Scientist: The target is a Bradyrhizobium PEPxxWA-CTERM sorting domain-containing protein: MNKSRLIALALMVLAFAGVTQRADAMVVTYNLSLTPTDGSPYSGSGLLTLDRPVAASGLDTIAAADITGLTFTIDGHTFGLGIPKFTLVTVQFLNGALYDITSSGFSTDNYVSLFTTAVYSYYDMHTGHGSNGVLTATLAATPAVPEPSTWAMLILGFAAVGFMAYRRRNAPAAA

The starting design is an 81-residue minibinder: GKKFDFKKYNEILEEHRKISLEILKDLQGEQKEIFEKNKDNKDKEEVKKEYEEVLKKYIEKLSKERDKTLEELLKLAEAAQ

Here is the predicted structure of the unmutated complex.
Amino acid sequence: MNKSRLIALALMVLAFAGVTQRADAMVVTYNLSLTPTDGSPYSGSGLLTLDRPVAASGLDTIAAADITGLTFTIDGHTFGLGIPKFTLVTVQFLNGALYDITSSGFSTDNYVSLFTTAVYSYYDMHTGHGSNGVLTATLAATPAVPEPSTWAMLILGFAAVGFMAYRRRNAPAAA
Amino acid sequence: GKKFDFKKYNEILEEHRKISLEILKDLQGEQKEIFEKNKDNKDKEEVKKEYEEVLKKYIEKLSKERDKTLEELLKLAEAAQ
Repeated sequence: MNKSRLIALALMVLAFAGVTQRADAMVVTYNLSLTPTDGSPYSGSGLLTLDRPVAASGLDTIAAADITGLTFTIDGHTFGLGIPKFTLVTVQFLNGALYDITSSGFSTDNYVSLFTTAVYSYYDMHTGHGSNGVLTATLAATPAVPEPSTWAMLILGFAAVGFMAYRRRNAPAAA
Repeated sequence: GKKFDFKKYNEILEEHRKISLEILKDLQGEQKEIFEKNKDNKDKEEVKKEYEEVLKKYIEKLSKERDKTLEELLKLAEAAQ
């Protein structure tokens, strides 16, 4: 029956298109927090988006091509990729956790600045507002793109299910 | 292996954050000096170059501190086994 083969081919194309769309839409998102430790009330937030998972162990220096977005917002100011006078030097993860985002941003007149590493410094010369503190990242729960360790757990879980199905069939060697 | 000294790891990171914040405070002080000296300077490219030189200097200092701390953390990991 040619209709059954056409349906199977259409399902294969849809599955392939789904994998392609998932790969094109792969987004690993971190919620960034600028938390003052100097008694200042001026906290900040941000987003870091990657198009790949972060390595679960060791040092992972994220290539610029893998960073799809980075923004910070603090005290009504926004800094980030695609915003003038923003410079990103490096993004590093250590053992799956954020270690460092070395960046700098300035307002057009240079009077407002944000600098980050593992820490941050915000200052606005117009108002005298400022804060210094820690930069942290929390992996956002996104159903489309699991974090690297979750990715590894999903792979291990899938392999375990496949192995149990294999054992029931008594098939020889290596899946 | 789970015999990693997480207390020492956190202590190294806390010291790193403290040193990094001191470097950032020094950067902020130099930015303020450039601003005060140039309040009436209409040559915005000259002022921009002065800020860029200061920024380059402090990014280098922060990068060295980051790399030094990474070496300390890696040595701590090696000592665990």

Where does it sit?

Colleague: Its two helices lie across the target's strands and adjoining loops, from target L94 and Y99, over F115 and V119, to Y111 and M125. All structures and binding outcomes here are computational estimates, and none has been measured.

Scientist: Binder H16 only grazes target Y99 and A118. What does H16N do?

Colleague: It is predicted to weaken binding. N16 has no stable contact, and the binder shifts. Asparagine may be too short to reach the target.

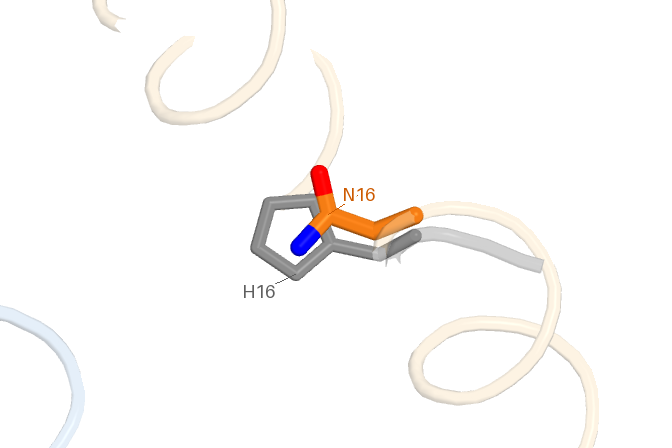
Binder mutation H16N, old side chain gray and new orange, with no target residue near enough to be drawn in blue. Dashes in these pictures mark polar contacts in a single prediction; some don't hold up in repeat predictions, and the text doesn't count them.

Scientist: What about L55V, T69M and L70Y? L55 rests on target S104, F106 and F115, T69 on target Y99, and L70 on target L59 and Y99.

Colleague: That variant is less likely to bind, by the model. The binder moves, V55 keeps only target F115, and M69 and Y70 lose steady contact. Lost packing probably matters, but no single mutation can be blamed.

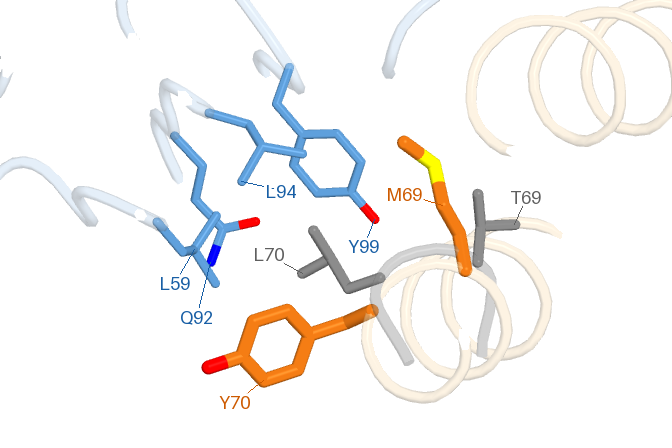
L70Y and T69M beside target L59, Q92, L94 and Y99.

Scientist: And Q31L, F35M and R66Y? Q31 touches target M125, and F35 target Y111 and M125. R66 meets target T90, hydrogen-bonds to target Y99 and T102, and forms a salt bridge with target D100.

Colleague: Predicted binding weakens sharply. The binder cannot be placed reliably, so its new contacts are unknown. Tyrosine cannot replace arginine's positive charge, which may contribute.

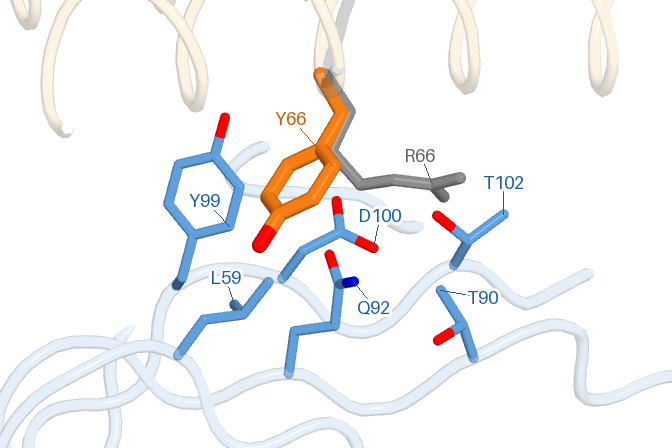
R66Y laid onto the parent's pose, with target L59, T90, Q92, Y99, D100 and T102.

Scientist: How about H16K, K48F and Y51H? H16 brushes target Y99 and A118, while K48 grazes target N110 and Y51 lies against it.

Colleague: Together they are predicted to strengthen binding, and this variant becomes the parent. K16 hydrogen-bonds to the backbone of target Y99, F48 packs against target N110, and H51 against target M125. Lysine's reach and phenylalanine's broad ring could both help.

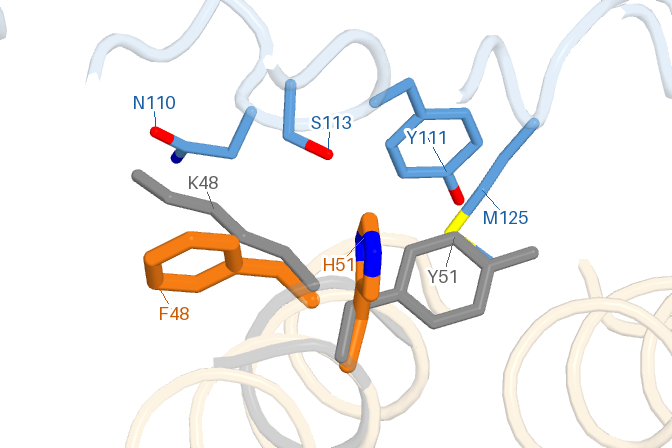
Y51H and K48F near target N110, Y111, S113 and M125.

Scientist: Binder R17 now leans on target V134. What happens with R17K?

Colleague: Predicted binding is about unchanged, so the parent stays. K17 also touches target V134, suggesting that either long, positive side chain serves.

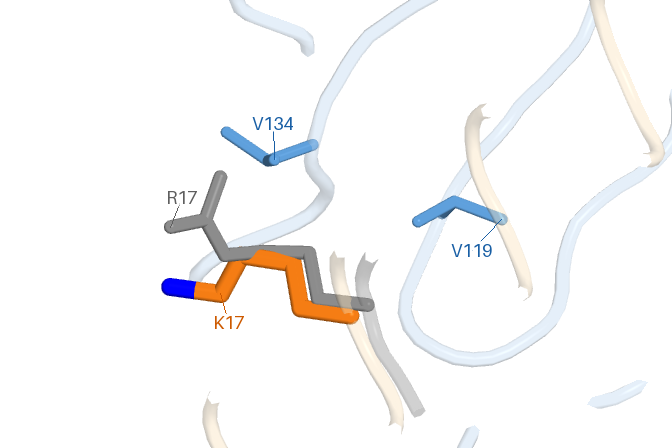
R17K with target V119 and V134.

Scientist: Take K16M, S20V and Q28E. K16 has that backbone bond, S20 sits on target V119, and Q28 touches target N132 and hydrogen-bonds to target D38.

Colleague: The model makes this variant far less likely to bind and finds no dependable placement. Methionine cannot donate lysine's hydrogen bond, valine may crowd the interface, and glutamate could repel target D38. These effects cannot be separated.

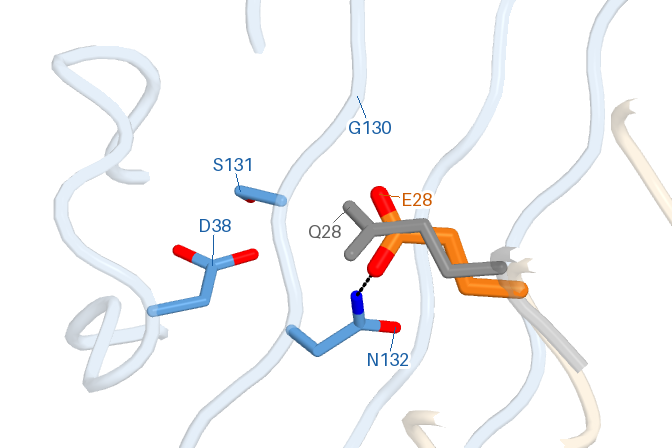
Q28E with target D38, G130, S131 and N132.

Scientist: What of L21P, where leucine covers target V119 and G133?

Colleague: It is predicted to weaken binding greatly. P21 makes no lasting contact, and binder L13 and R17 lose their packing on target Y99 and V134. Proline lacks a backbone amide hydrogen and probably distorts the first helix.

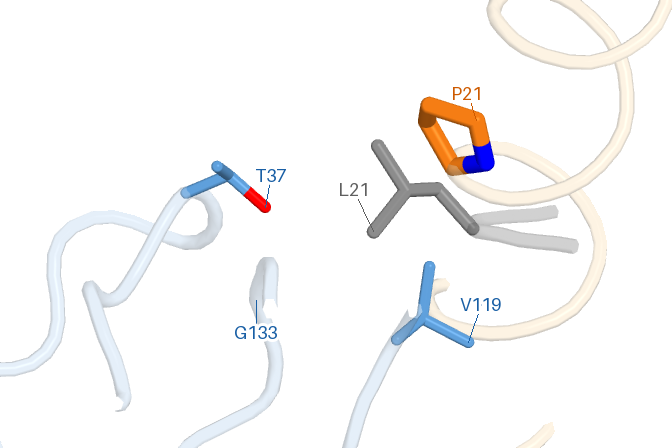
L21P beside target T37, V119 and G133.

Scientist: Binder H51 touches target M125. Suppose H51Y restores the tyrosine?

Colleague: The variant is about as likely to bind, by the model, and H51 stays. Y51 packs against target F106 and S113, hydrogen-bonding to the latter. Either ring seems acceptable, so the earlier gain probably comes from H16K, K48F or both.

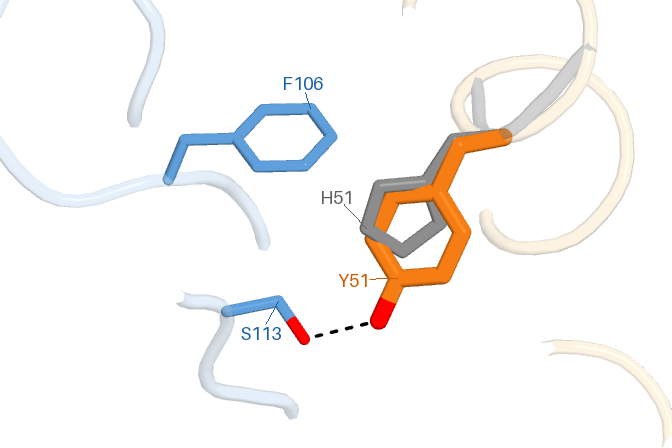
H51Y with target F106 and S113.

Scientist: And T69L? In this parent, the threonine just skims target Y99.

Colleague: Binding is predicted to weaken. L69 still only skims that ring, and binder L73 even gains packing on target L94. The contacts don't explain the loss.

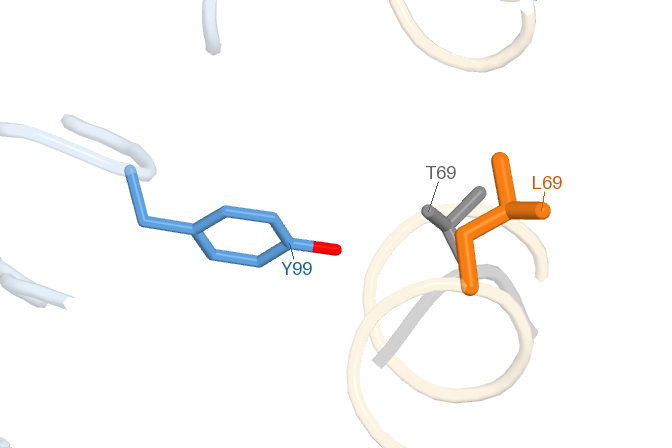
T69L next to target Y99.

Scientist: Binder K44 lies against target Y111. How does K44W fare?

Colleague: It is more likely to bind, by the model, and is carried forward. W44 keeps the same partner, while binder Q31 gains target M125 and binder L73 gains target L94. Tryptophan plausibly offers the tyrosine more packing surface than flexible lysine does.

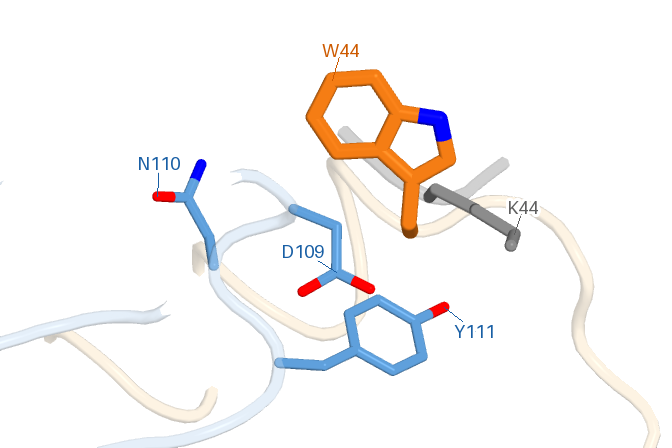
K44W with target D109, N110 and Y111.

Scientist: Consider F48Y, L70I and A80G. F48 touches target F106 and N110. L70 packs against target L59 and Y99, with a backbone hydrogen bond to the latter. A80 has no regular partner.

Colleague: They are predicted to weaken binding substantially. Y48 trades target F106 for Y111, I70 keeps its packing but loses the hydrogen bond, and G80 remains unengaged. Isoleucine and glycine also suit helices less well than the residues they replace, so several causes are possible.

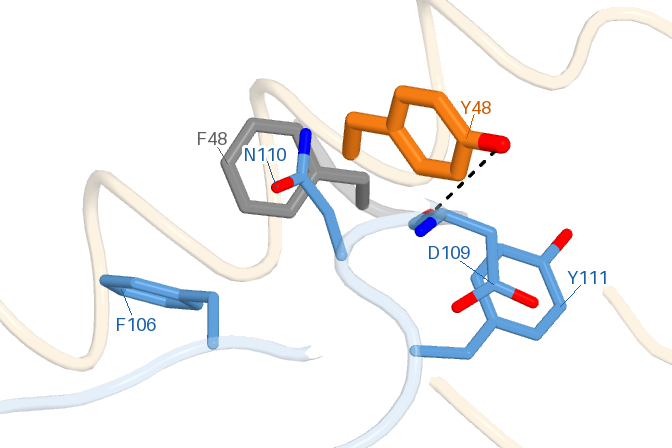
F48Y among target F106, D109, N110 and Y111.

Scientist: Back at binder L21, on target V119 and G133, what does L21M do?

Colleague: Binding becomes much less likely, by the model. M21 keeps both partners and adds target N132, but the binder shifts and its R17 and Q31 lose contacts. Leucine's branched shape may matter more than simply being hydrophobic.

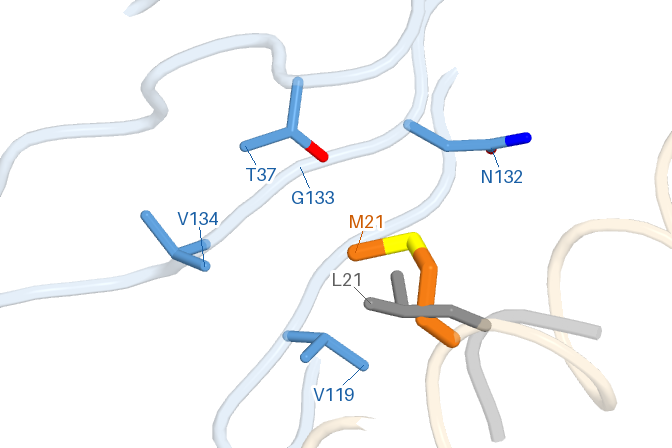
L21M with target T37, V119, N132, G133 and V134.

Scientist: What about T69V, L70G and Q81M? T69 grazes target Y99, L70 covers target L59 and Y99, and Q81 has no steady contact.

Colleague: Predicted binding is far weaker. V69 still grazes, M81 stays free, and G70 retains only the backbone bond to target Y99. The binder moves, losing hydrogen bonds to target N132 and D38. Removing leucine's packing is a plausible cause, though it isn't isolated.

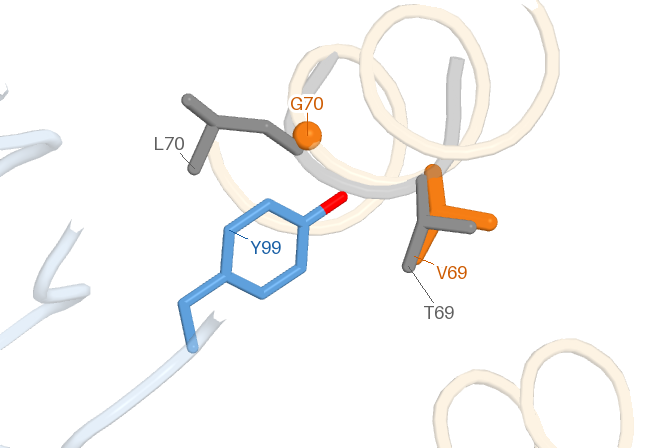
L70G and T69V beside target Y99.

Scientist: Binder L24 nestles against target V119, Y120, S121 and N132, with a backbone hydrogen bond to that asparagine. And L24M?

Colleague: That mutation is predicted to weaken binding severely. M24 gains target F115 and T116 but leaves N132, and in the shifted pose binder Q28 loses target D38 and N132. The longer side chain may seat the helix less favorably.

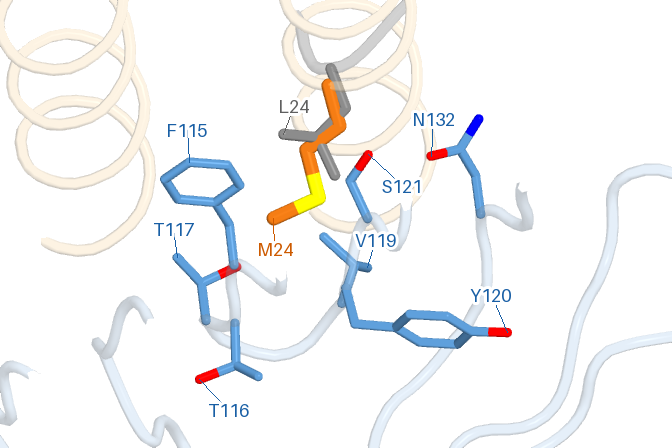
L24M with target F115, T116, T117, V119, Y120, S121 and N132.

Scientist: What does L55V do alone? The leucine now rests on target F106.

Colleague: It is predicted to strengthen binding, giving a new parent. V55 touches target F106 and Y111, and the binder shifts, bringing its L24 onto target F115. The smaller side chain may let the helices settle better. The earlier loss involving L55V could reflect its companion mutations or the different parent.

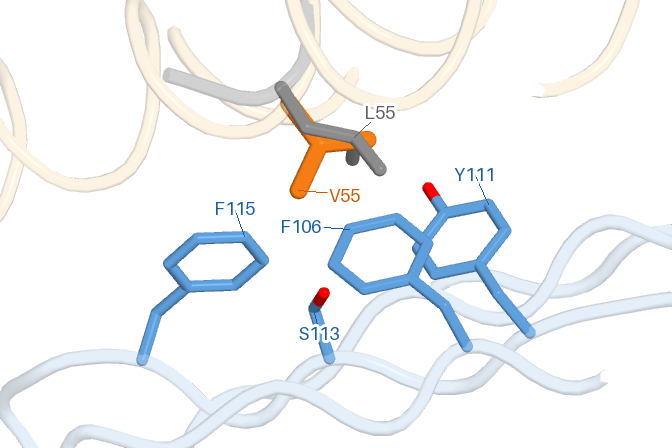
L55V with target F106, Y111, S113 and F115.

Scientist: Binder A77 has no stable contact. What about A77I?

Colleague: Predicted binding stays roughly level, so it isn't kept. I77 reaches target L94, as do binder L70 and L73, but extra packing at this edge apparently adds little.

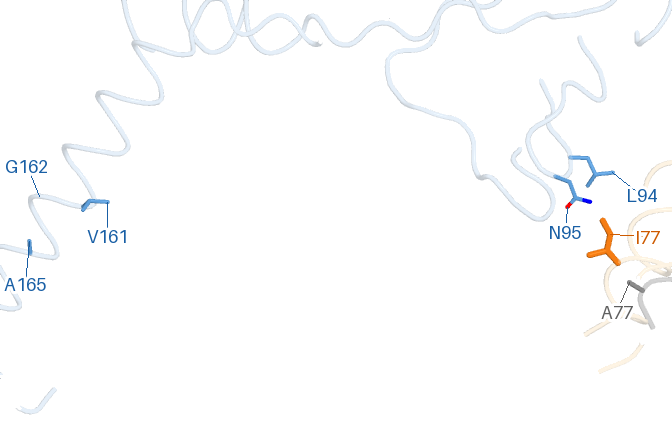
A77I with target L94, N95, V161, G162 and A165.

Scientist: Which design is best overall?

Colleague: The one carrying H16K, K44W, K48F, Y51H and L55V: GKKFDFKKYNEILEEKRKISLEILKDLQGEQKEIFEKNKDNKDWEEVFKEHEEVVKKYIEKLSKERDKTLEELLKLAEAAQ

By the model, it is far more likely to bind than the starting design, and its interface is confidently predicted. Several partners differ in this pose: K16 hydrogen-bonds to target T116 and T117, W44 meets target H126, and F48 meets target T108, D109 and M125.

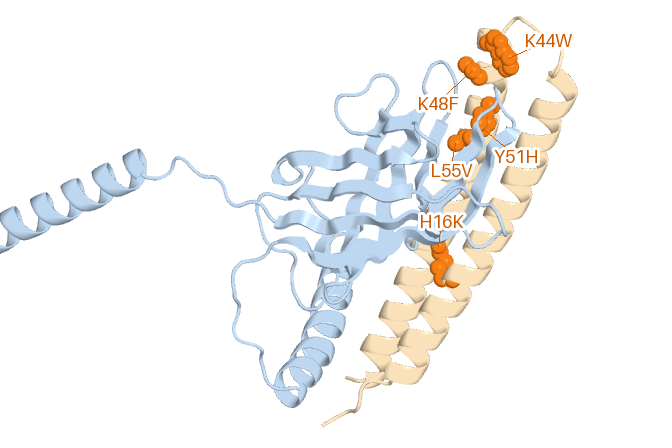
The final complex, target pale blue and binder pale orange, with side chains that differ from the start as orange spheres.

Scientist: So what does this target want from a binder?

Colleague: The predictions favor leucines at binder positions 21 and 24, over target V119, along with compact valine at 55 and tryptophan at 44. With evidence only from combined mutations, they also favor binder K16 as a hydrogen-bond donor, F48 against the loops, neutral Q28 beside target D38, positive R66 paired with target D100, and leucine at 70 over target L59 and Y99. Binder position 17 accepts arginine or lysine, and 51 histidine or tyrosine.

They argue against proline at 21, methionine at 21 or 24, asparagine at 16 and leucine at 69. Shape appears to matter here, since added hydrophobic contact alone does not reliably improve predicted binding.